Substitutions in a minibinder against acylphosphatase

The target was acylphosphatase from an unclassified Limosilactobacillus.

Target sequence: MLNYHFHVYGRVQGVGFRGTVYYTATKLGLTGFVRNENDGSVYIEIQGSAKAMQKFSDQLDRGMTPYARISKIEKTSGQLTDYRAFTIEY

Starting binder sequence: MSREELEEAQEKIARVLKEVLDVEEVDVNREGAGGLPPSSGLYMFQFDIEGVPVTVFVFADGEVEISSSLEITEEQLERLLREIREALR

Computed backbone of the complex, before any changes:
Amino acid sequence: MLNYHFHVYGRVQGVGFRGTVYYTATKLGLTGFVRNENDGSVYIEIQGSAKAMQKFSDQLDRGMTPYARISKIEKTSGQLTDYRAFTIEY
Amino acid sequence: MSREELEEAQEKIARVLKEVLDVEEVDVNREGAGGLPPSSGLYMFQFDIEGVPVTVFVFADGEVEISSSLEITEEQLERLLREIREALR
């Protein structure tokens, strides 16, 4: 079980990024949340198996959505947390 | 949203897509429609335009986002986001 926190910068709001993160994480059985930040970035907390996390990370590295333009990703490990599901936070 | 509200929203979004992108047809792609949990507060509408999938996300706070490989200008994208939000108010 891995827990990662991602801060994703660039043109990442308004381009389907949160919805695709939510959809992808849910389909992979990952838990956590995604949130748009006031500075224009997207924040993700995501938890699950190493295999599911690798698939999610691969999609993130490819840009997540076609209109998105990622300029920087800051990744840190987090504590395992008892998330109920993967949610969109506001 | 009720089924009727979802169908109405779908039609409004398709109309905006057609007008802003100046395309002949906007086809509804029901097989791509996400079975997202209602508790997510996210609604996903999928279309095909000139053979290219276009996904429109509508969030619980009323924000709209669009994902596609369809080539559009930045101005078209901004206009789509604005007009879809307005149509769904």

All structures and binding changes were computed predictions, and none was confirmed by measurement.

1. The first mutant combined F59Y and E65Q. Binder Phe59 had rested against target Arg18, Gly19, Ile88 and Tyr90, while Glu65 formed a salt bridge with Arg18 and hydrogen-bonded to the target backbone at Gly14, Gly16 and Phe17. The binder's predicted hold loosened greatly, so the starting design remained the baseline. No reliable pose emerged, perhaps because neutral glutamine was a poor match for a site suited to an anion.

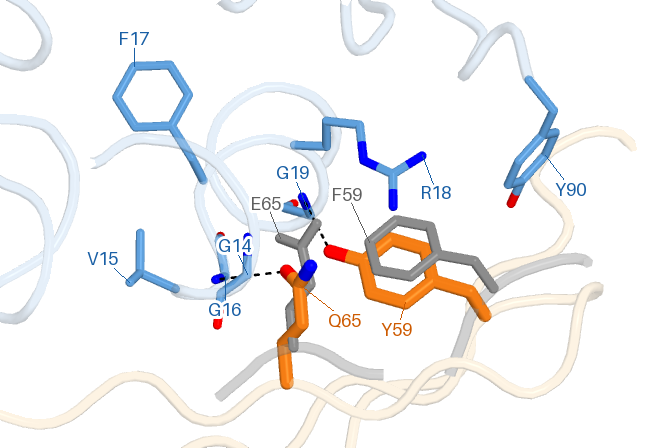
E65Q and F59Y near target Gly16, Arg18 and Tyr90, with old side chains gray, new ones orange and target residues blue. Throughout, dashed lines are the polar contacts of just the one model drawn; only those that persist from model to model count as bonds in the text.

2. L36M and P37R changed two binder loop residues touching target Tyr22, while F57I and F59I replaced strand rings that both covered target Gly19. The mutant likely ranked far below the baseline as a binder. It could not be placed with confidence. Isoleucine may have covered the glycine poorly, although the loop substitutions could also have mattered.

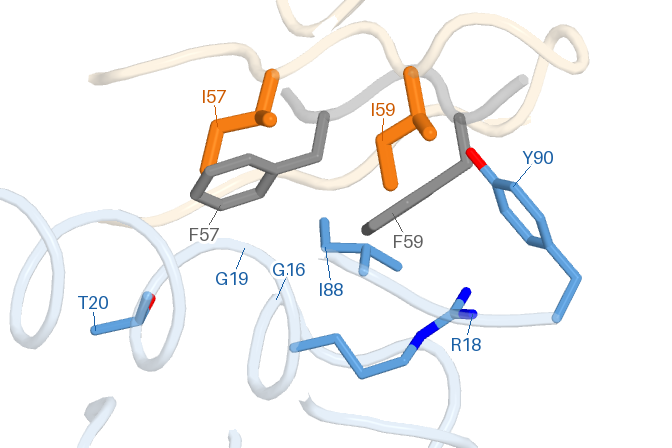
F57I and F59I near target Gly16, Gly19 and Ile88.

3. L42I and L77Q replaced binder leucines, the first against target Tyr22 and Ile88, the second against target Tyr67. If tested, the mutant was expected to come out about level with the baseline, and it was not kept. Ile42 preserved both contacts, as suited a similar hydrophobe, while Gln77 only grazed the target. Binder Glu65 lost two hydrogen bonds at no evident cost.

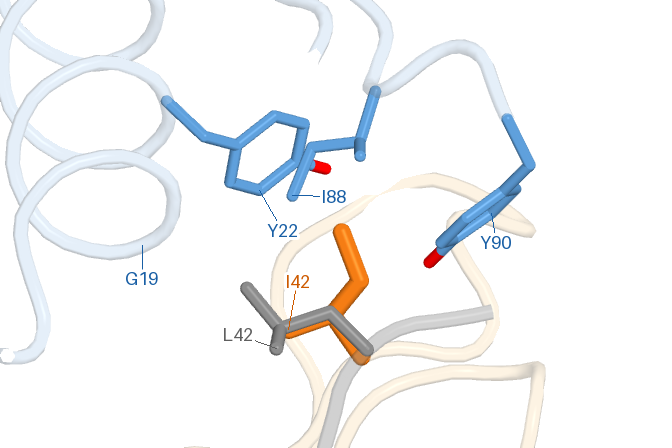
L42I near target Tyr22 and Ile88.

4. E65K reversed the binder charge facing target Arg18, and L77E replaced the leucine against target Tyr67. Relative to the baseline, the pair sharply lowered predicted affinity. No dependable complex was found. Lysine was plausibly repelled by Arg18 and ill suited to the nearby backbone NH groups.

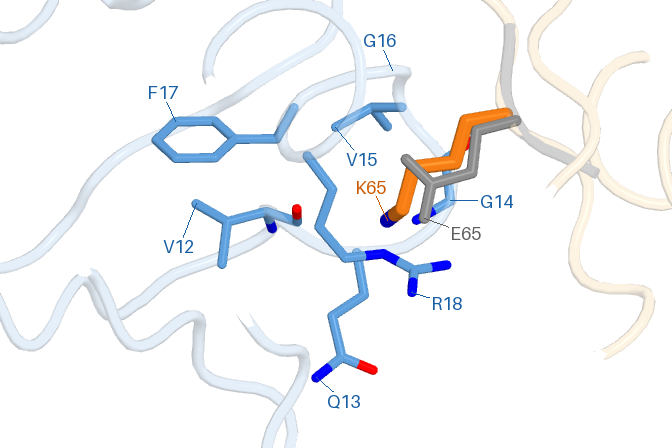
E65K, overlaid on the baseline pose, near target Gly14, Gly16 and Arg18.

5. E65Y replaced the binder glutamate bonded to the target's Gly14–Gly16 loop, and L81T changed a helix residue that skimmed Gly14. In the model, the binder appeared far worse at binding. Its position was uncertain, possibly because tyrosine was too bulky for the loop and lacked the charge.

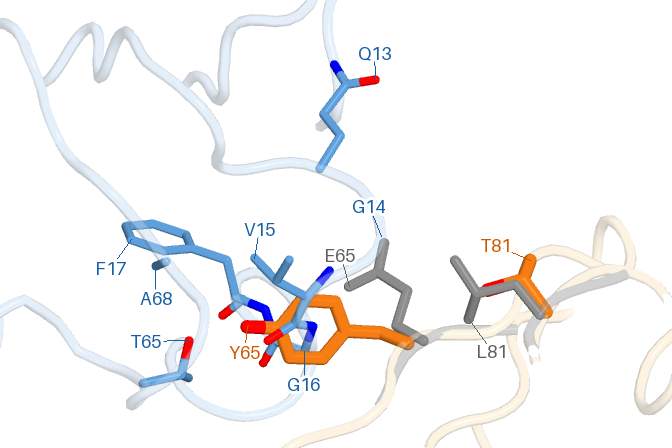
E65Y and L81T, overlaid on the baseline pose, near target Gly14 and Gly16.

6. E74V replaced the binder's salt-bridge partner for target Arg11, and L81F enlarged the leucine near target Gly14. The predicted hold loosened greatly, leaving no trustworthy pose. Either the lost charge pair or crowding by the new ring could have been responsible.

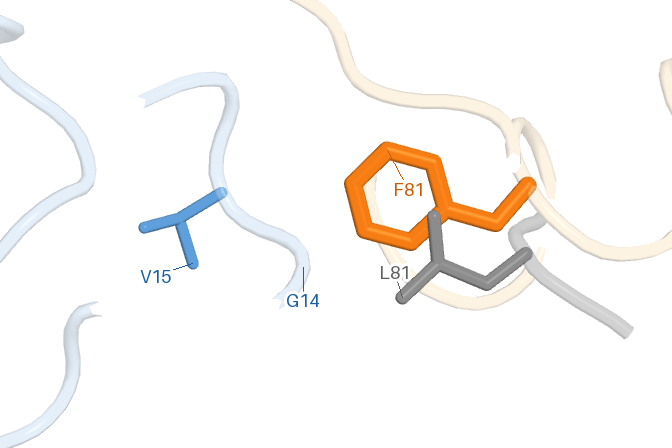
L81F near target Gly14 and Val15.

7. P38S and S69T altered two binder loops, where Pro38 had made no lasting contact and Ser69 had touched target Pro66. The mutant likely ranked above the baseline, and both substitutions were carried forward. Ser38 hydrogen-bonded to target Tyr22, which binder Pro37 no longer touched, and Thr69 stayed against Pro66. Binder Ser40 and Ile66 gained hydrogen bonds to the target backbone at Ile88 and Gly14, respectively. Removing proline may have let its loop settle closer, though neither substitution was tried alone.

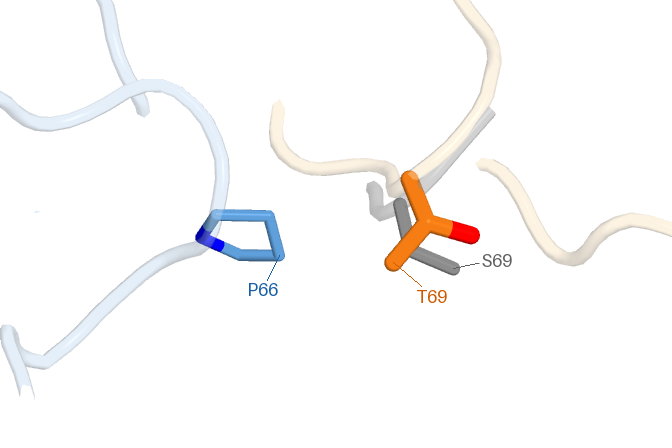
S69T beside target Pro66.

8. A60M and E63F changed binder Ala60, which touched target Tyr90 and bonded to it through the binder backbone, and Glu63, which brushed target Arg18. If tested, the mutant was expected to fall behind the baseline. Met60 still touched Tyr90 but lost the hydrogen bond, and Phe63 remained peripheral. The larger methionine may have displaced the loop.

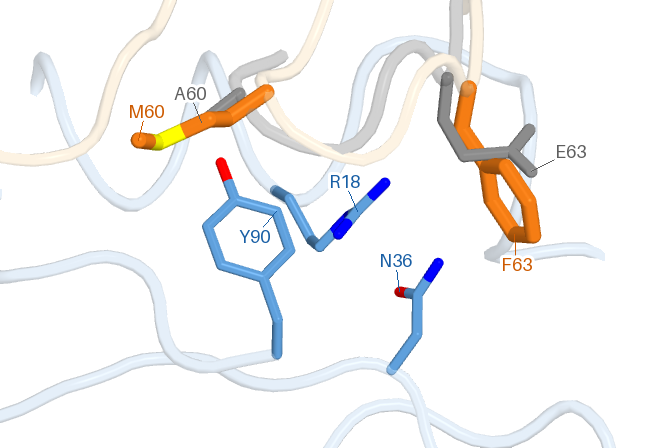
A60M and E63F near target Arg18, Asn36 and Tyr90.

9. F59Y added a hydroxyl to the binder ring over target Gly19, and S67V replaced a serine in light contact with target Gly16, Thr65 and their neighbors. Predicted affinity stayed near baseline, and the pair was not adopted. Tyr59 bonded to the Gly19 backbone, and Val67 settled against Gly16 and Thr65. Hydrogen bonds lost from binder Glu65 and Ile66 may have offset those gains.

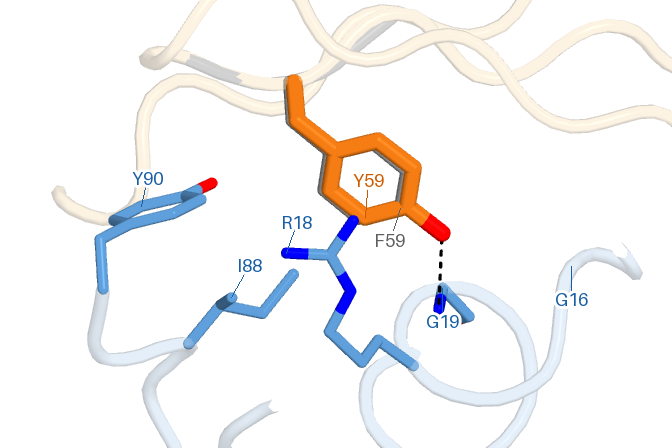
F59Y near target Arg18, Gly19 and Tyr90.

10. F59L shrank the binder ring against target Ile88 and Tyr90, and E65F replaced the carboxylate paired with target Arg18. In the model, the mutant appeared to bind far worse and had no reliable placement. A phenyl side chain could supply none of the glutamate's polar bonds, which probably contributed.

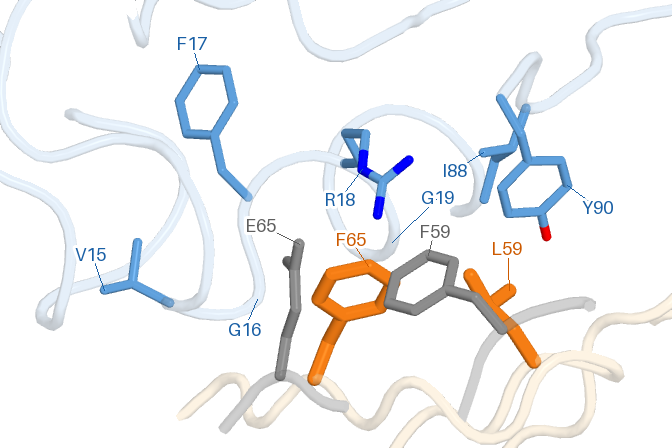
E65F and F59L near target Gly16, Arg18 and Ile88.

11. F45Y and I66L accompanied F59Y and S67V. Binder Phe45 had no stable target contact, Ile66 shared a backbone hydrogen bond with target Gly14, Phe59 covered target Gly19, and Ser67 grazed target Thr65. The predicted hold tightened, and all four entered the baseline. Tyr59 again bonded to Gly19, Val67 met target Gly16, Thr65 and Pro66, and Leu66 traded the Gly14 bond for contact with target Tyr67. Comparison with mutant 9 pointed to I66L, F45Y or both as the difference.

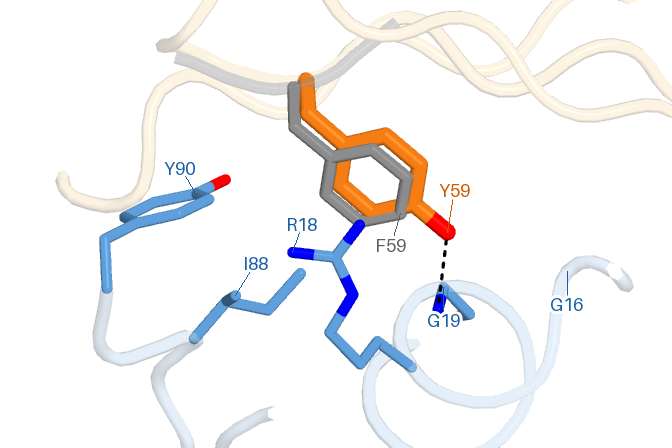
F59Y near target Gly19, Ile88 and Tyr90.

12. Y59E and E65F replaced the binder tyrosine bonded to target Gly19 and the glutamate bonded to target Gly14 and Gly16. The mutant likely ranked far below the baseline. No credible pose remained, suggesting that the ring and the acid could not trade places.

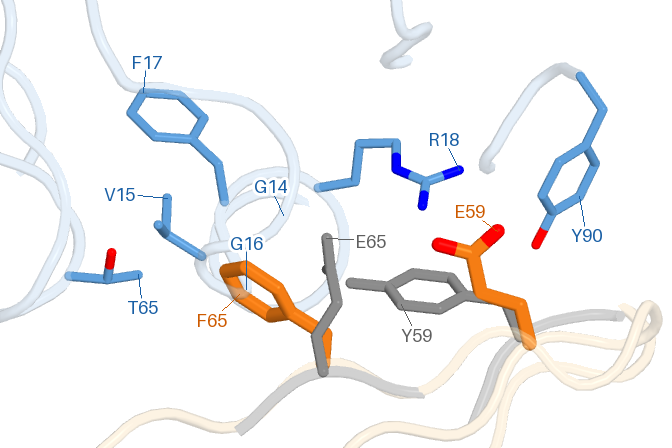
Y59E and E65F, overlaid on the baseline pose, near target Gly16, Arg18 and Tyr90.

13. A9V and I13L lay in the binder's first helix, where neither old residue had a persistent target contact. If tested, the mutant was expected to come out ahead, and it became the baseline. The new residues also stayed off the interface, so contacts did not explain the gain. Better packing within the binder was one possibility.

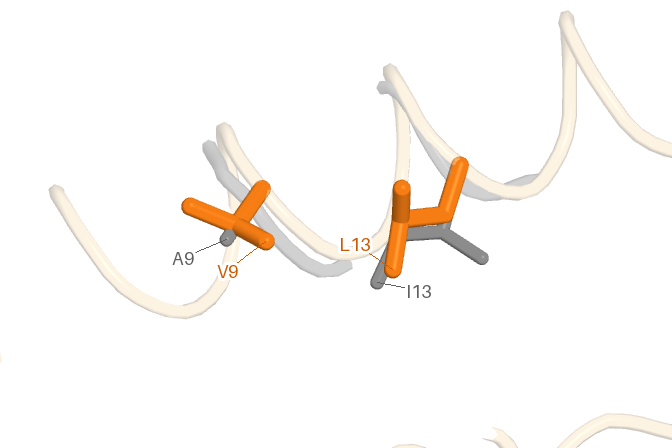
A9V and I13L, with no target residue close enough to draw.

14. L66I and I72F changed two binder residues that, in this baseline, only brushed target Tyr67. The pair lowered predicted affinity. Ile66 made no lasting contact and Phe72 remained marginal, while binder Val67 lost target Thr65 and binder Glu74 lost its salt bridge to target Arg11. This edge of the interface may have shifted.

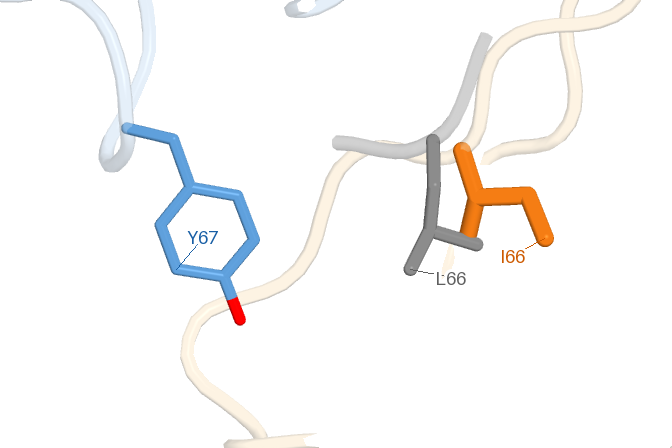
L66I near target Tyr67.

15. S38Q lengthened the binder serine bonded to target Tyr22, and M44Y replaced the methionine against target Tyr23. In the model, binding appeared far worse, with no well-defined pose. Either larger side chain might have crowded these adjacent tyrosines.

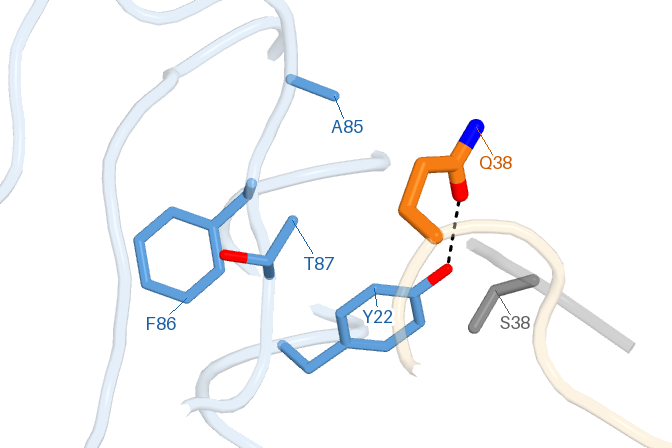
S38Q near target Tyr22, Phe86 and Thr87.

16. L66Y, V67Q, I72Y and E74Q came together. Binder Leu66 and Ile72 had skimmed target Tyr67, Val67 had met target Gly16 and Thr65, and Glu74 had paired with target Arg11. The predicted hold loosened greatly. Gln67 hydrogen-bonded to Thr65, but the other three made no stable contact, and binder Leu70 lost its backbone bond to target Tyr67. The new bond apparently could not repay that loss and the missing salt bridge.

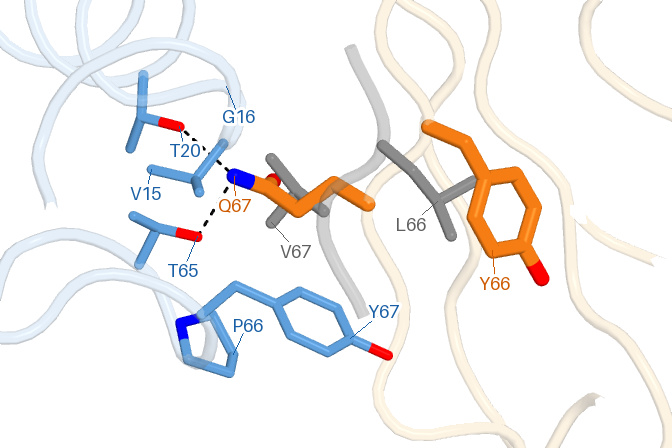
V67Q and L66Y near target Gly16, Thr65 and Tyr67.

17. V67N replaced the binder valine against target Gly16 and Thr65, and T69L the threonine against target Pro66. The mutant likely ranked far below the baseline. Asn67 left Gly16 and bonded to the backbone of target Tyr67, while Leu69 kept Pro66. Contacts elsewhere were both gained and lost and did not clearly explain so large a drop, though burying a polar amide may have been costly.

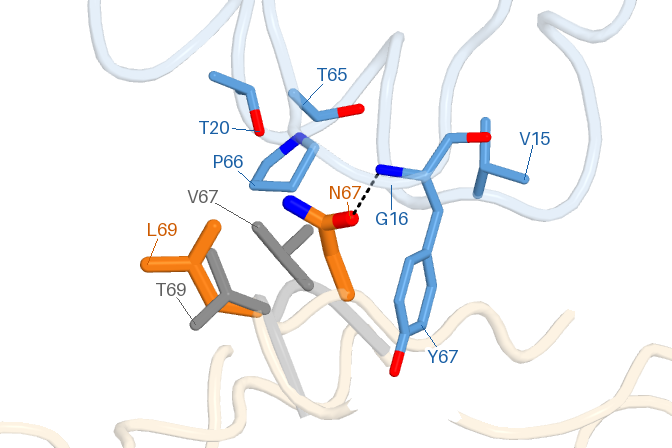
V67N and T69L near target Thr65, Pro66 and Tyr67.

The best design was mutant 13, predicted to bind far better than the start. It carried A9V, I13L, P38S, F45Y, F59Y, I66L, S67V and S69T.

Final binder sequence: MSREELEEVQEKLARVLKEVLDVEEVDVNREGAGGLPSSSGLYMYQFDIEGVPVTVFVYADGEVELVSTLEITEEQLERLLREIREALR

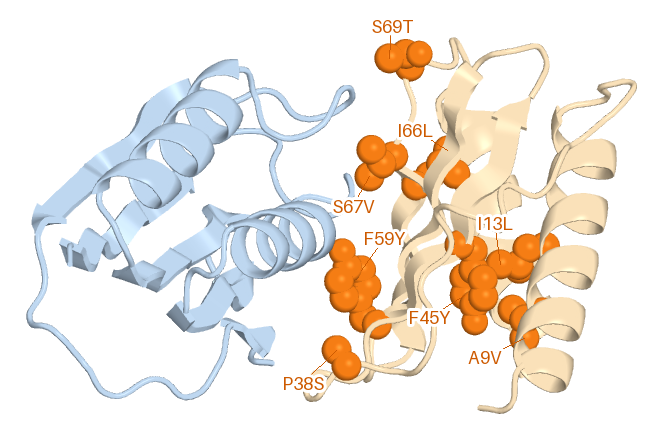
The final complex, with the target pale blue, the binder pale orange and side chains that differ from the start as orange spheres.

The predictions favored glutamate at binder position 65, facing the target's Gly14–Gly16 backbone and Arg18. Every mutant that replaced it fared far worse, although each carried a second substitution. They also favored aromatic cover for target Gly19, from phenylalanine at binder position 57 and phenylalanine or tyrosine at 59.

Around that center, the favored binder met target Tyr22, Tyr23 and Ile88 with small hydrogen-bonding Ser38 and Ser40 and hydrophobic Leu42 and Met44. It set compact Val67 and Thr69 against target Thr65 and Pro66, kept acidic Glu74 for target Arg11, and preserved backbone bonds from Ala60 to target Tyr90 and from Leu70 to target Tyr67. Binder Val9, Leu13, Tyr45 and Leu66 accompanied predicted gains despite little or no target contact. On the evidence of combined substitutions, the predictions disfavored neutral or positive residues at binder positions 65, nonaromatic ones at 59, amides at 67, loss of the acid at 74, and added bulk at 38, 44, 60 or 72.